The target is a FAS1-like dehydratase domain-containing protein from the Asgard group of archaea.

Target sequence: MSEEKISKDLIGQDLGGKTFRIKKKKLLAFAESIGATQDKYLDPDDPIAHPAYANAYVFPALMKVNSAKDKNGKPLIKNLLKILHGGQGYRFPTDAPPIQDGDKIKTNAKIKNIEAKSNGMLVIDVEATSKIKKSKKDESKVGKTVCISDIGVIVMPGGW

Starting minibinder, 93 residues: MEEDETLNDFSPEDFGQIAKALNGKLDNYFKIEFETEDGEKEVLLAFFNKKDRLIVVVLILVNGKYEIVDKRVIPRKDLKKYPELLKVLGLKV

Computed backbone of the complex, before any changes:
């Protein structure tokens, strides 16, 4: 495999974003499905999102790594069946507002790091930032970051 | 007090698999790590045990040791009843 397809210039490549709509009954259903016990996630009138629910509103944006481009504007990943997803981590800023019914979350993803390994694997670190795009209950939340996430993506030899 | 014995839902093998998942040594599992706004480190793990039941567990890191704070055990045949969990885990049934 030629290294000239992979360059540090790809770091920071904007992969685009996705908007996700928050609905109260889905917040409640998720919290109950994992056995959550804290009242703030189970309030029938105004639950807030459990932290683990982040995968629901972040993952669609992280999947935009499938459309990443090399330096020539060509698809970086040639065979999507060769993709393995690594670990995921979510960080919630200290001043993050609660996520509530009627919020729209915009998540944008970018390449944070990329490395071609000697064993032929391509390792891509993707960072996503989720912000309140709209809020029916509290417009002062709009524009604030609610979650910063990282996912490792591994492309097997032959897939890139 | 009477609910302290609900931990009997996990077998000794299930606890062993949880420990392996926390250390990245389980072959087929789902893991989300998150740090809350208060700085607490938590992990959600999900995997199928040897009896084909989905183990879902939330753990919190306290003084260098993980403690279980939430759990659910779901037979595979019942997973369709939990669509939001399936969405978060990326599972299809």
């Amino acid at each position: 495999m030629s290294e000239e397809k992979i360059s540090k210039d790809l770091i920071g490549q904007d992969l685009g974003g996705k908007t996700f709509r928050i609905k109260k009954k889905k917040l409640l259903a998720f919290a109950e499905s994992i056995g959550a016990t804290q009242d703030k996630y189970l309030d029938p009138d105004d639950p807030i999102a459990h932290p683990a629910y982040a995968n629901a509103y972040v993952f669609p944006a992280l999947m935009k790594v499938n459309s990443a481009k090399d330096k020539n504007g060509k698809p970086l990943i040639k065979n999507l069946l060769k993709i393995l997803h690594g670990g995921q981590g979510y960080r919630f800023p200290t001043d993050a507002p609660p996520i509530q019914d009627g919020d729209k979350i915009k998540t944008n993803a970018k390449i944070k790091n990329i490395e071609a390994k000697s064993n032929g694997m391509l390792v891509i670190d993707v960072e996503a930032t989720s912000k309140i795009k709209k809020s029916k209950k509290d417009e002062s939340k709009v524009g604030k970051t609610v979650c910063i996430s990282d996912i490792g993506v591994i492309v097997m030899p032959g897939g890139w | 007090m009477e609910e302290d014995e609900t931990l009997n839902d996990f077998s000794p093998e299930d606890f062993g698999q949880i420990a392996k998942a926390l250390n990245g040594k389980l072959d087929n599992y789902f893991k989300i790590e998150f740090e809350t706004e208060d700085g607490e480190k938590e992990v959600l793990l999900a995997f199928f045990n040897k009896k084909d039941r989905l183990i879902v567990v939330v753990l919190i890191l306290v003084n260098g040791k993980y403690e279980i704070v939430d759990k659910r055990v779901i037979p595979r045949k019942d997973l369709k009843k939990y669509p939001e969990l399936l969405k978060v885990l990326g599972l299809k049934v």

The site combines an exposed strand edge, Gln88 to Phe92, with helical surfaces around Phe30 to Ile34 and Pro51 to Ala56. The binder's first strand pairs with that edge through backbone hydrogen bonds, while the face of its sheet and its fourth helix cover the target's helices. All structures and effects here are computed rather than measured, with each effect drawn from a comparison of predicted interfaces. Every mutation is in the binder, and each variant is built on and compared with the reference, the best design so far.

What does Arg72Lys do in the binder's fourth strand?

Result: Predicted affinity is higher, and this variant becomes the reference. Like arginine, lysine hydrogen-bonds to the backbone of target Glu32 and touches Ile34, but it also lies against Ser33 and Gly35. Its slimmer tip may fit this helix end more closely.

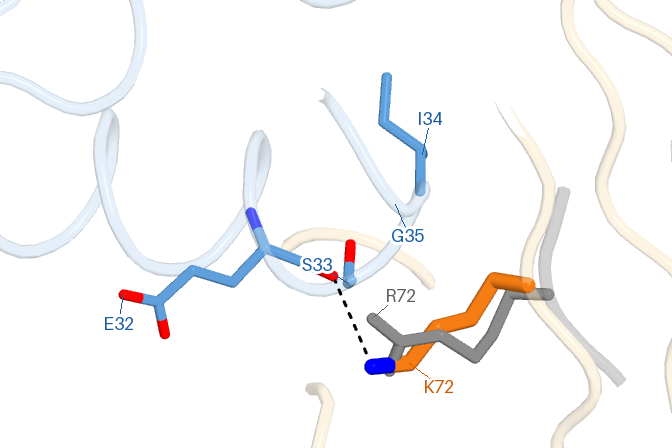
Arg72Lys beside target Glu32, Ser33, Ile34 and Gly35, with the old side chain gray, the new one orange and target residues blue. Only one of the repeated predictions is pictured each time, with dashes for its possible hydrogen bonds; the discussion ignores those that don't recur across predictions.

How does the fourth helix respond to Leu85Ile?

Result: Predicted affinity is lower, so leucine stays. Isoleucine keeps the contact with target Ser33 and adds Phe30, but binder Leu44 loses target Ile34. Branching next to the backbone is less suited to a helix and may shift the surrounding packing.

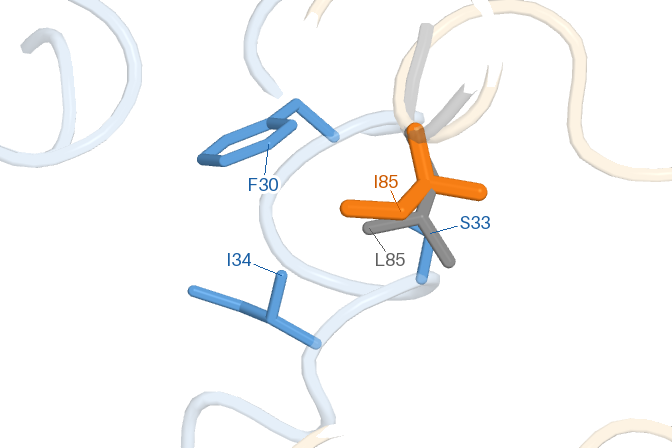
Leu85Ile with target Phe30, Ser33 and Ile34.

Back in the fourth strand, what follows from Lys72Leu?

Result: Predicted affinity is far lower, and lysine is retained. The binder can no longer be placed reliably. Leucine's side chain cannot donate the hydrogen bond that lysine makes to target Glu32, which suggests that the exposed carbonyls at this helix end prefer a polar, positive partner.

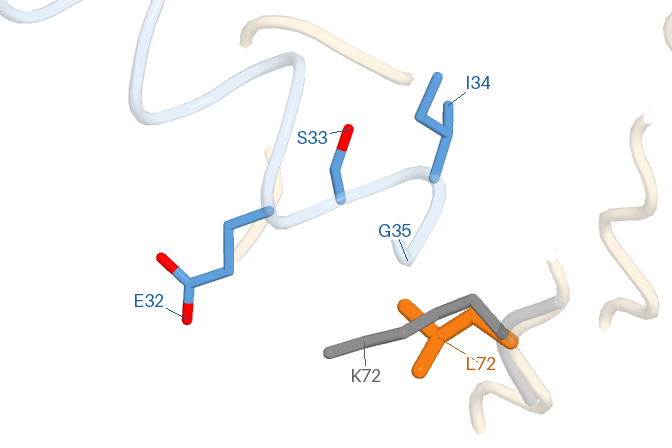
Lys72Leu with target Glu32, Ser33, Ile34 and Gly35.

What if Phe30Glu puts a charge in the first strand?

Result: The variant has lower predicted affinity and is set aside. Phenylalanine only grazes target Asn55, and glutamate makes no lasting contact. So small a difference explains little, though the ring may support the binder's own fold.

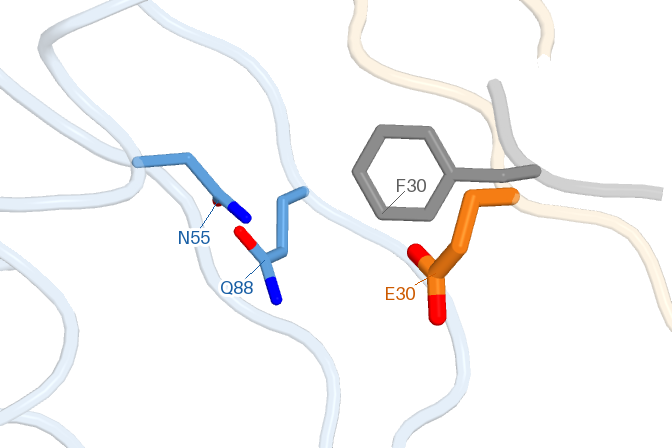
Phe30Glu near target Asn55 and Gln88.

What comes of Gly90Lys, in the loop after the fourth helix?

Result: Predicted affinity is higher, and Lys90 joins Lys72 in the reference. Where glycine had no stable contact, lysine hydrogen-bonds to the backbone of target Asn55 and rests against Phe59. A long hydrocarbon stem with a polar tip seems suited to an aromatic ring beside an available carbonyl.

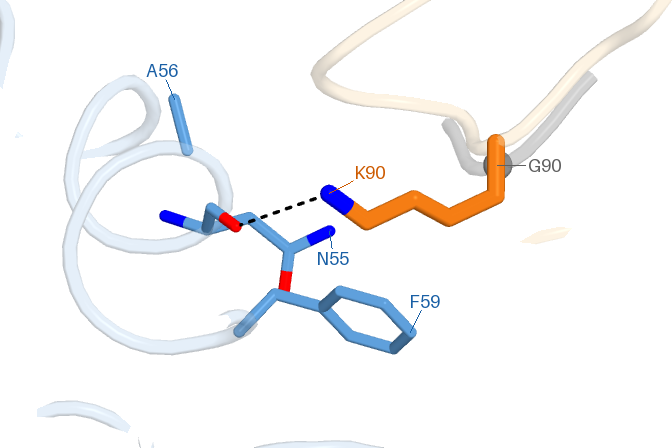
Gly90Lys with target Asn55, Ala56 and Phe59.

Does Leu59Ala, in the third strand, make a difference?

Result: Predicted affinity is about the same, and the reference stands. Neither side chain engages the target. Elsewhere, binder Glu37 meets target Phe92, and binder Lys72 recovers a bond to target Glu32 that the current reference lacks, without evident benefit.

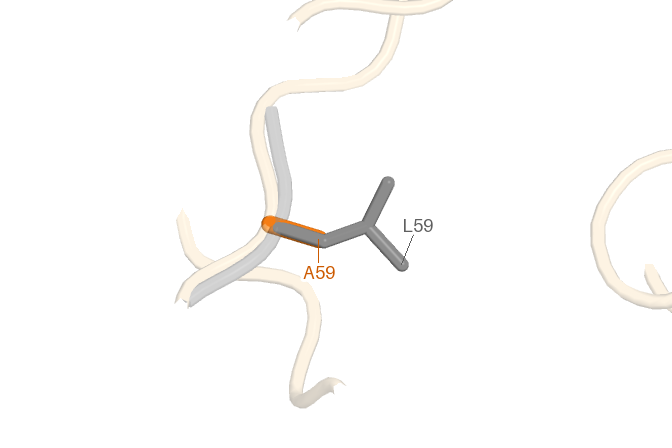
Leu59Ala, with no target residue near enough to draw.

How does Glu37Ser + Asp70Met + Lys90Tyr fare, altering two loops and the fourth strand?

Result: Predicted affinity is much lower, and none is kept. Serine adds a backbone bond to target Phe92, and tyrosine still engages target Asn55 and Phe59. Methionine reaches target Ile34, Tyr41 and His50 but gives up aspartate's hydrogen bonds to Thr37. The cost cannot be assigned to one mutation, but new contacts clearly do not guarantee a better prediction.

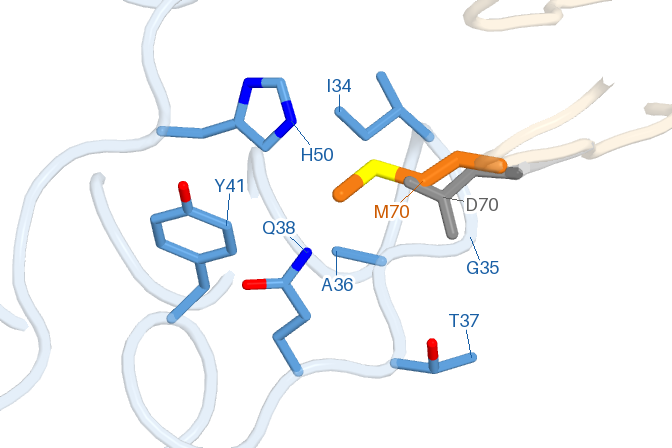
Asp70Met with target Ile34 through Gln88's distant namesake Gln38, plus Tyr41 and His50.

What happens with Glu33Pro + Asp70Glu + Val88Lys?

Result: Far lower predicted affinity rules this set out, and no dependable bound arrangement emerges. Proline lacks the amide hydrogen used in strand pairing, here with target Gln88 and Tyr90. Glutamate lengthens the side chain bonded to target Thr37, and lysine brings charge where valine meets target Phe30 and Tyr53. Any of these could contribute.

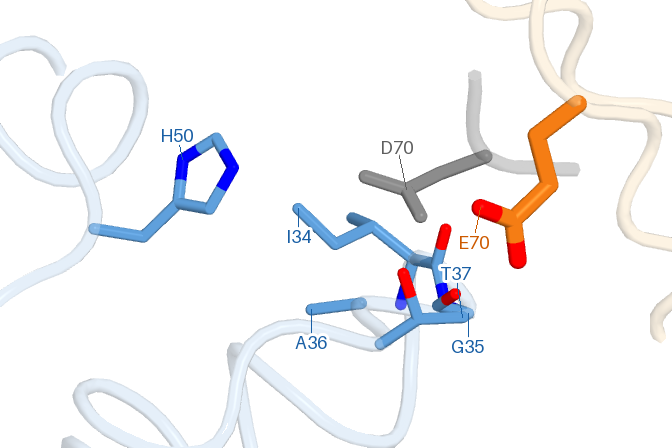
Asp70Glu laid onto the reference pose, with target Ile34 through Thr37 and His50.

What is the effect of Ile32Leu in the first strand?

Result: Predicted affinity is essentially unchanged, so isoleucine remains. Leucine preserves the packing against target Asn55 and Tyr90 and adds Gln88, while binder Leu44 loses target Ile34. Either aliphatic shape appears to fit.

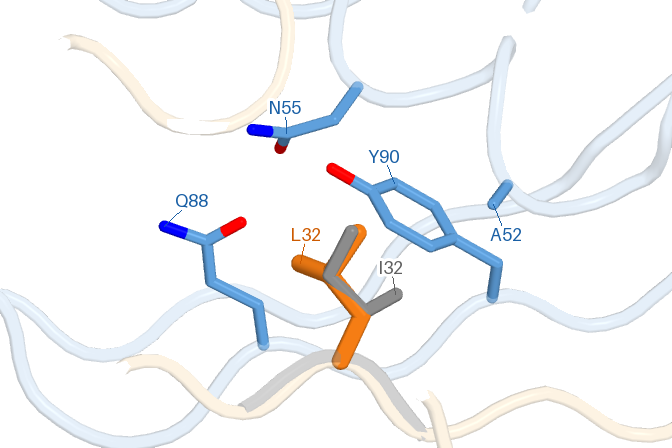
Ile32Leu with target Ala52, Asn55, Gln88 and Tyr90.

One residue along, what does Glu33Asn bring?

Result: Predicted affinity is far lower, and glutamate stays. The binder's placement becomes uncertain. Glu33 bonds to target Gln88 and Tyr90 through its backbone, which asparagine could also do in principle. Asparagine is less inclined to form strands, however, and may unsettle the pairing.

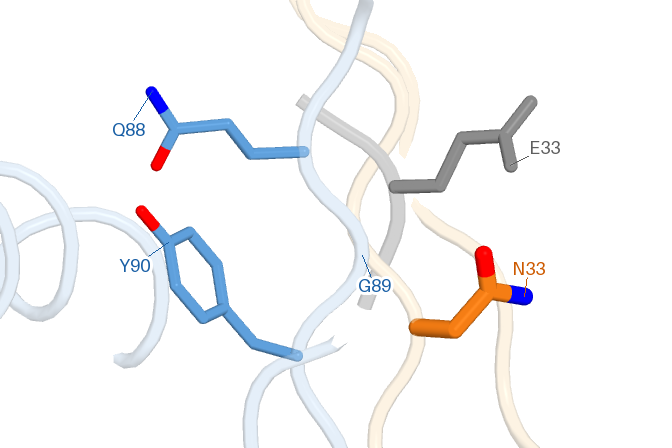
Glu33Asn laid onto the reference pose, opposite target Gln88, Gly89 and Tyr90.

How does the same strand respond to Ile32Phe?

Result: The variant is dropped, with much lower predicted affinity. The ring keeps target Tyr90 but leaves Asn55 for Pro51, Ala52 and Phe92. Binder Phe34 loses target Ala52, and binder Glu33 loses its backbone bonds to target Gln88 and Tyr90. Unlike leucine, phenylalanine seems bulky enough to crowd its neighbor and pry the strands apart.

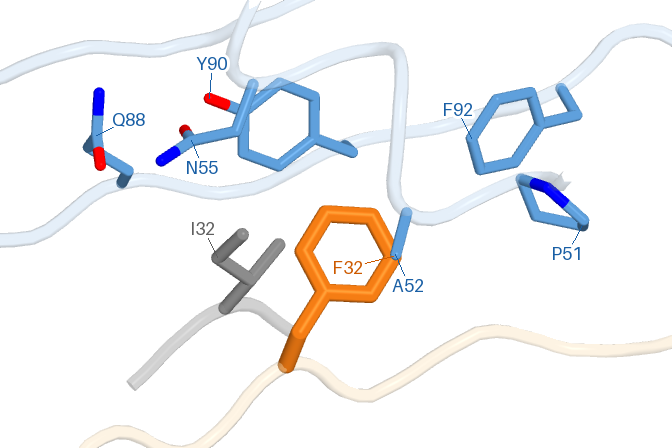
Ile32Phe with target Pro51, Ala52, Asn55, Gln88, Tyr90 and Phe92.

Where does Asn23Ser + Asp70Asn + Tyr82His lead?

Result: Predicted affinity holds about level, and the reference is kept. Binder position 23, in the second helix, has no lasting target contact either way. Asn70 stays against target Gly35 and Ala36 but loses the Thr37 bonds, while the loop histidine gains one to target Ser33. These effects may cancel, or each may be small.

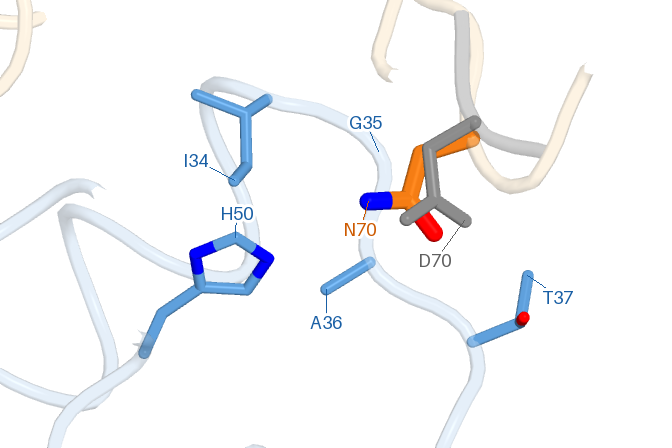
Asp70Asn with target Ile34 through Thr37 and His50.

What about Ile60Val + Asp70His + Lys90Gly?

Result: Predicted affinity is far lower, and the set is discarded. Binder position 60, in the third strand, stays out of the interface. Histidine trades the bonds to target Thr37 for bonds to Gln38 and His50, and binder Glu35 loses its backbone bond to target Phe92. Glycine surrenders target Asn55 and Phe59, undoing an earlier gain, which probably explains part of the decline.

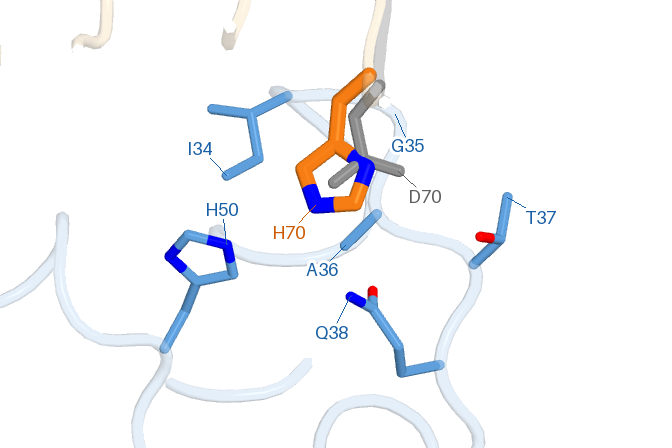
Asp70His with target Ile34 through Gln38 and His50.

How does Phe30Thr + Thr36Asn + Lys90Gln compare?

Result: There is little change in predicted affinity, and none is adopted. The two first-strand mutations remove faint contacts with target Asn55 and Phe92. Glutamine keeps target Phe59 but lacks the Asn55 bond. Among other shifts, binder Glu37 exchanges target Thr94 for a salt bridge with Lys40, which may offset the losses.

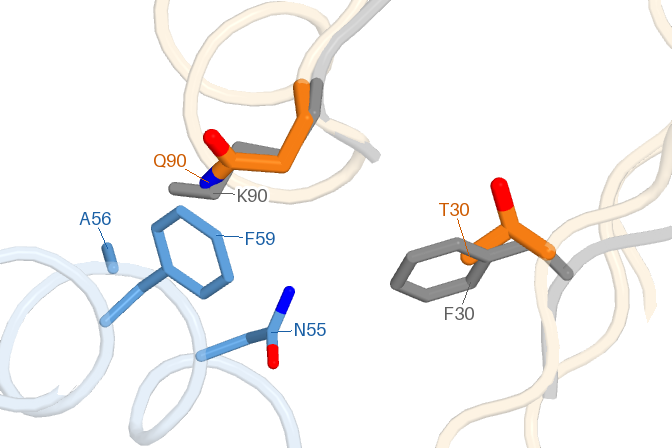
Lys90Gln and Phe30Thr with target Asn55, Ala56 and Phe59.

What does Thr36Asp do at the end of the first strand?

Result: Predicted affinity is much lower, so threonine stays. Both residues merely brush target Phe92, and the contacts do not explain the drop. Since asparagine is tolerated, at least alongside other mutations, the trouble may be an extra negative charge between binder Glu35 and Glu37.

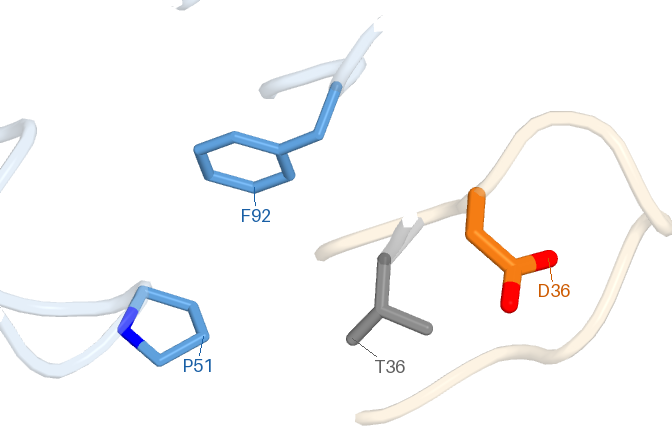
Thr36Asp near target Pro51 and Phe92.

And if Glu35Gln turns the neighboring acid into an amide?

Result: Far lower predicted affinity leaves glutamate in place. Its backbone bonds to both target Tyr90 and Phe92, whereas glutamine holds only Tyr90. Binder Glu37 also loses target Thr94. The end of the strand pairing appears to loosen, though why the side chain causes this is unclear.

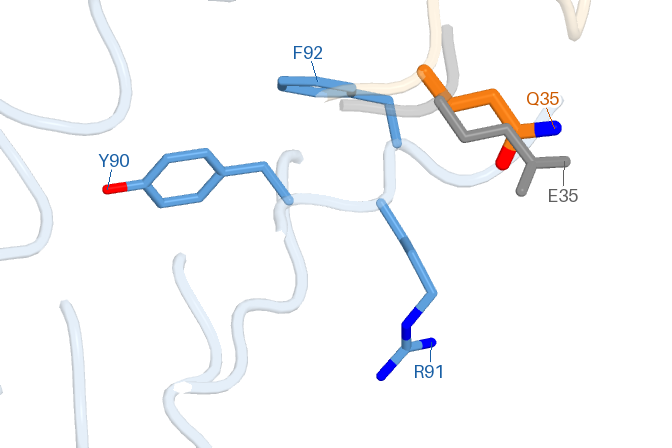
Glu35Gln opposite target Tyr90, Arg91 and Phe92.

What follows from Phe34Tyr + Val69Ile + Tyr82His?

Result: Predicted affinity is higher, and all three enter the reference. Tyrosine keeps the ring contacts with target Pro51, Ala52 and Tyr90, and binder position 69, in the fourth strand, still only skims target Thr37. Histidine adds a hydrogen bond to target Ser33, and binder Glu37 gains target Phe92. Both additions also appear in the earlier Tyr82His combination without a net gain, so no single mutation can take the credit.

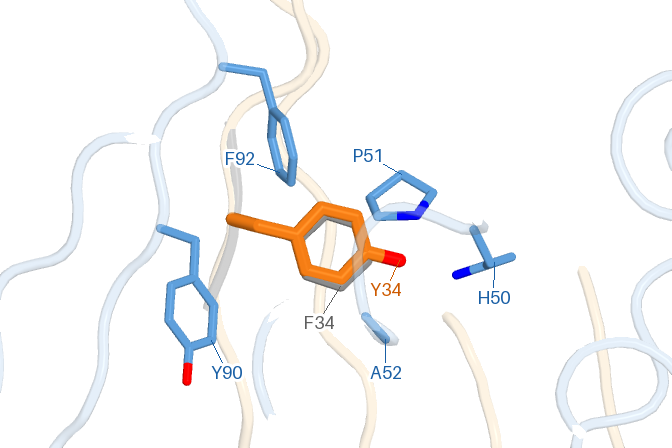
Phe34Tyr with target His50, Pro51, Ala52, Tyr90 and Phe92.

How does Lys87Arg play out in the fourth helix?

Result: Predicted affinity stays about the same, and lysine is retained. Arginine loses the contact with target Ala56 and still holds a positive charge near target Lys26, so any repulsion presumably persists.

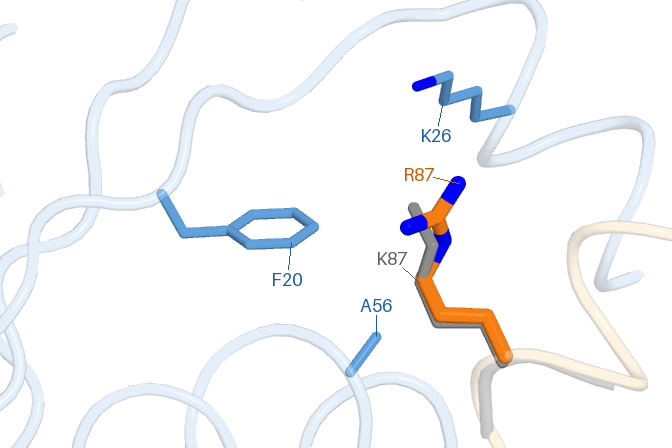
Lys87Arg with target Phe20, Lys26 and Ala56.

The best design overall carries Phe34Tyr + Val69Ile + Arg72Lys + Tyr82His + Gly90Lys. Its predicted affinity is far higher than that of the starting design, and its interface is modelled with confidence.

Final sequence: MEEDETLNDFSPEDFGQIAKALNGKLDNYFKIEYETEDGEKEVLLAFFNKKDRLIVVVLILVNGKYEIIDKKVIPRKDLKKHPELLKVLKLKV

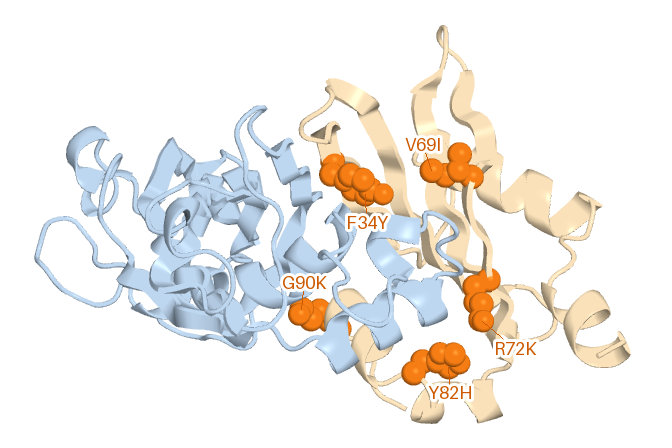
The whole final complex, with the target pale blue, the binder pale orange and side chains that differ from the start as orange spheres.

The predictions favor a binder whose first strand stays paired with the target's edge around Tyr90 and Phe92. On the binder, that means isoleucine or leucine at 32, an aromatic ring at 34, and glutamate at 33 and 35, even though those two bond through their backbones. Phenylalanine at 32, asparagine at 33, glutamine at 35 and aspartate at 36 are each strongly disfavored, and glutamate at 30 is also best avoided.

Around that strand, the predictions favor lysine at binder position 72, against the target's helix end, over arginine and especially leucine. They also favor a long, polar-tipped residue such as lysine at 90, reaching target Asn55 and Phe59, and leucine over isoleucine at 85. Binder Leu44 and Val56 supply nonpolar cover for target Ile34, as binder Val88 does for target Phe30 and Tyr53. The best design also uses Asp70 and His82 to hydrogen-bond to target Thr37 and Ser33, although the evidence for those two comes only from combined mutations.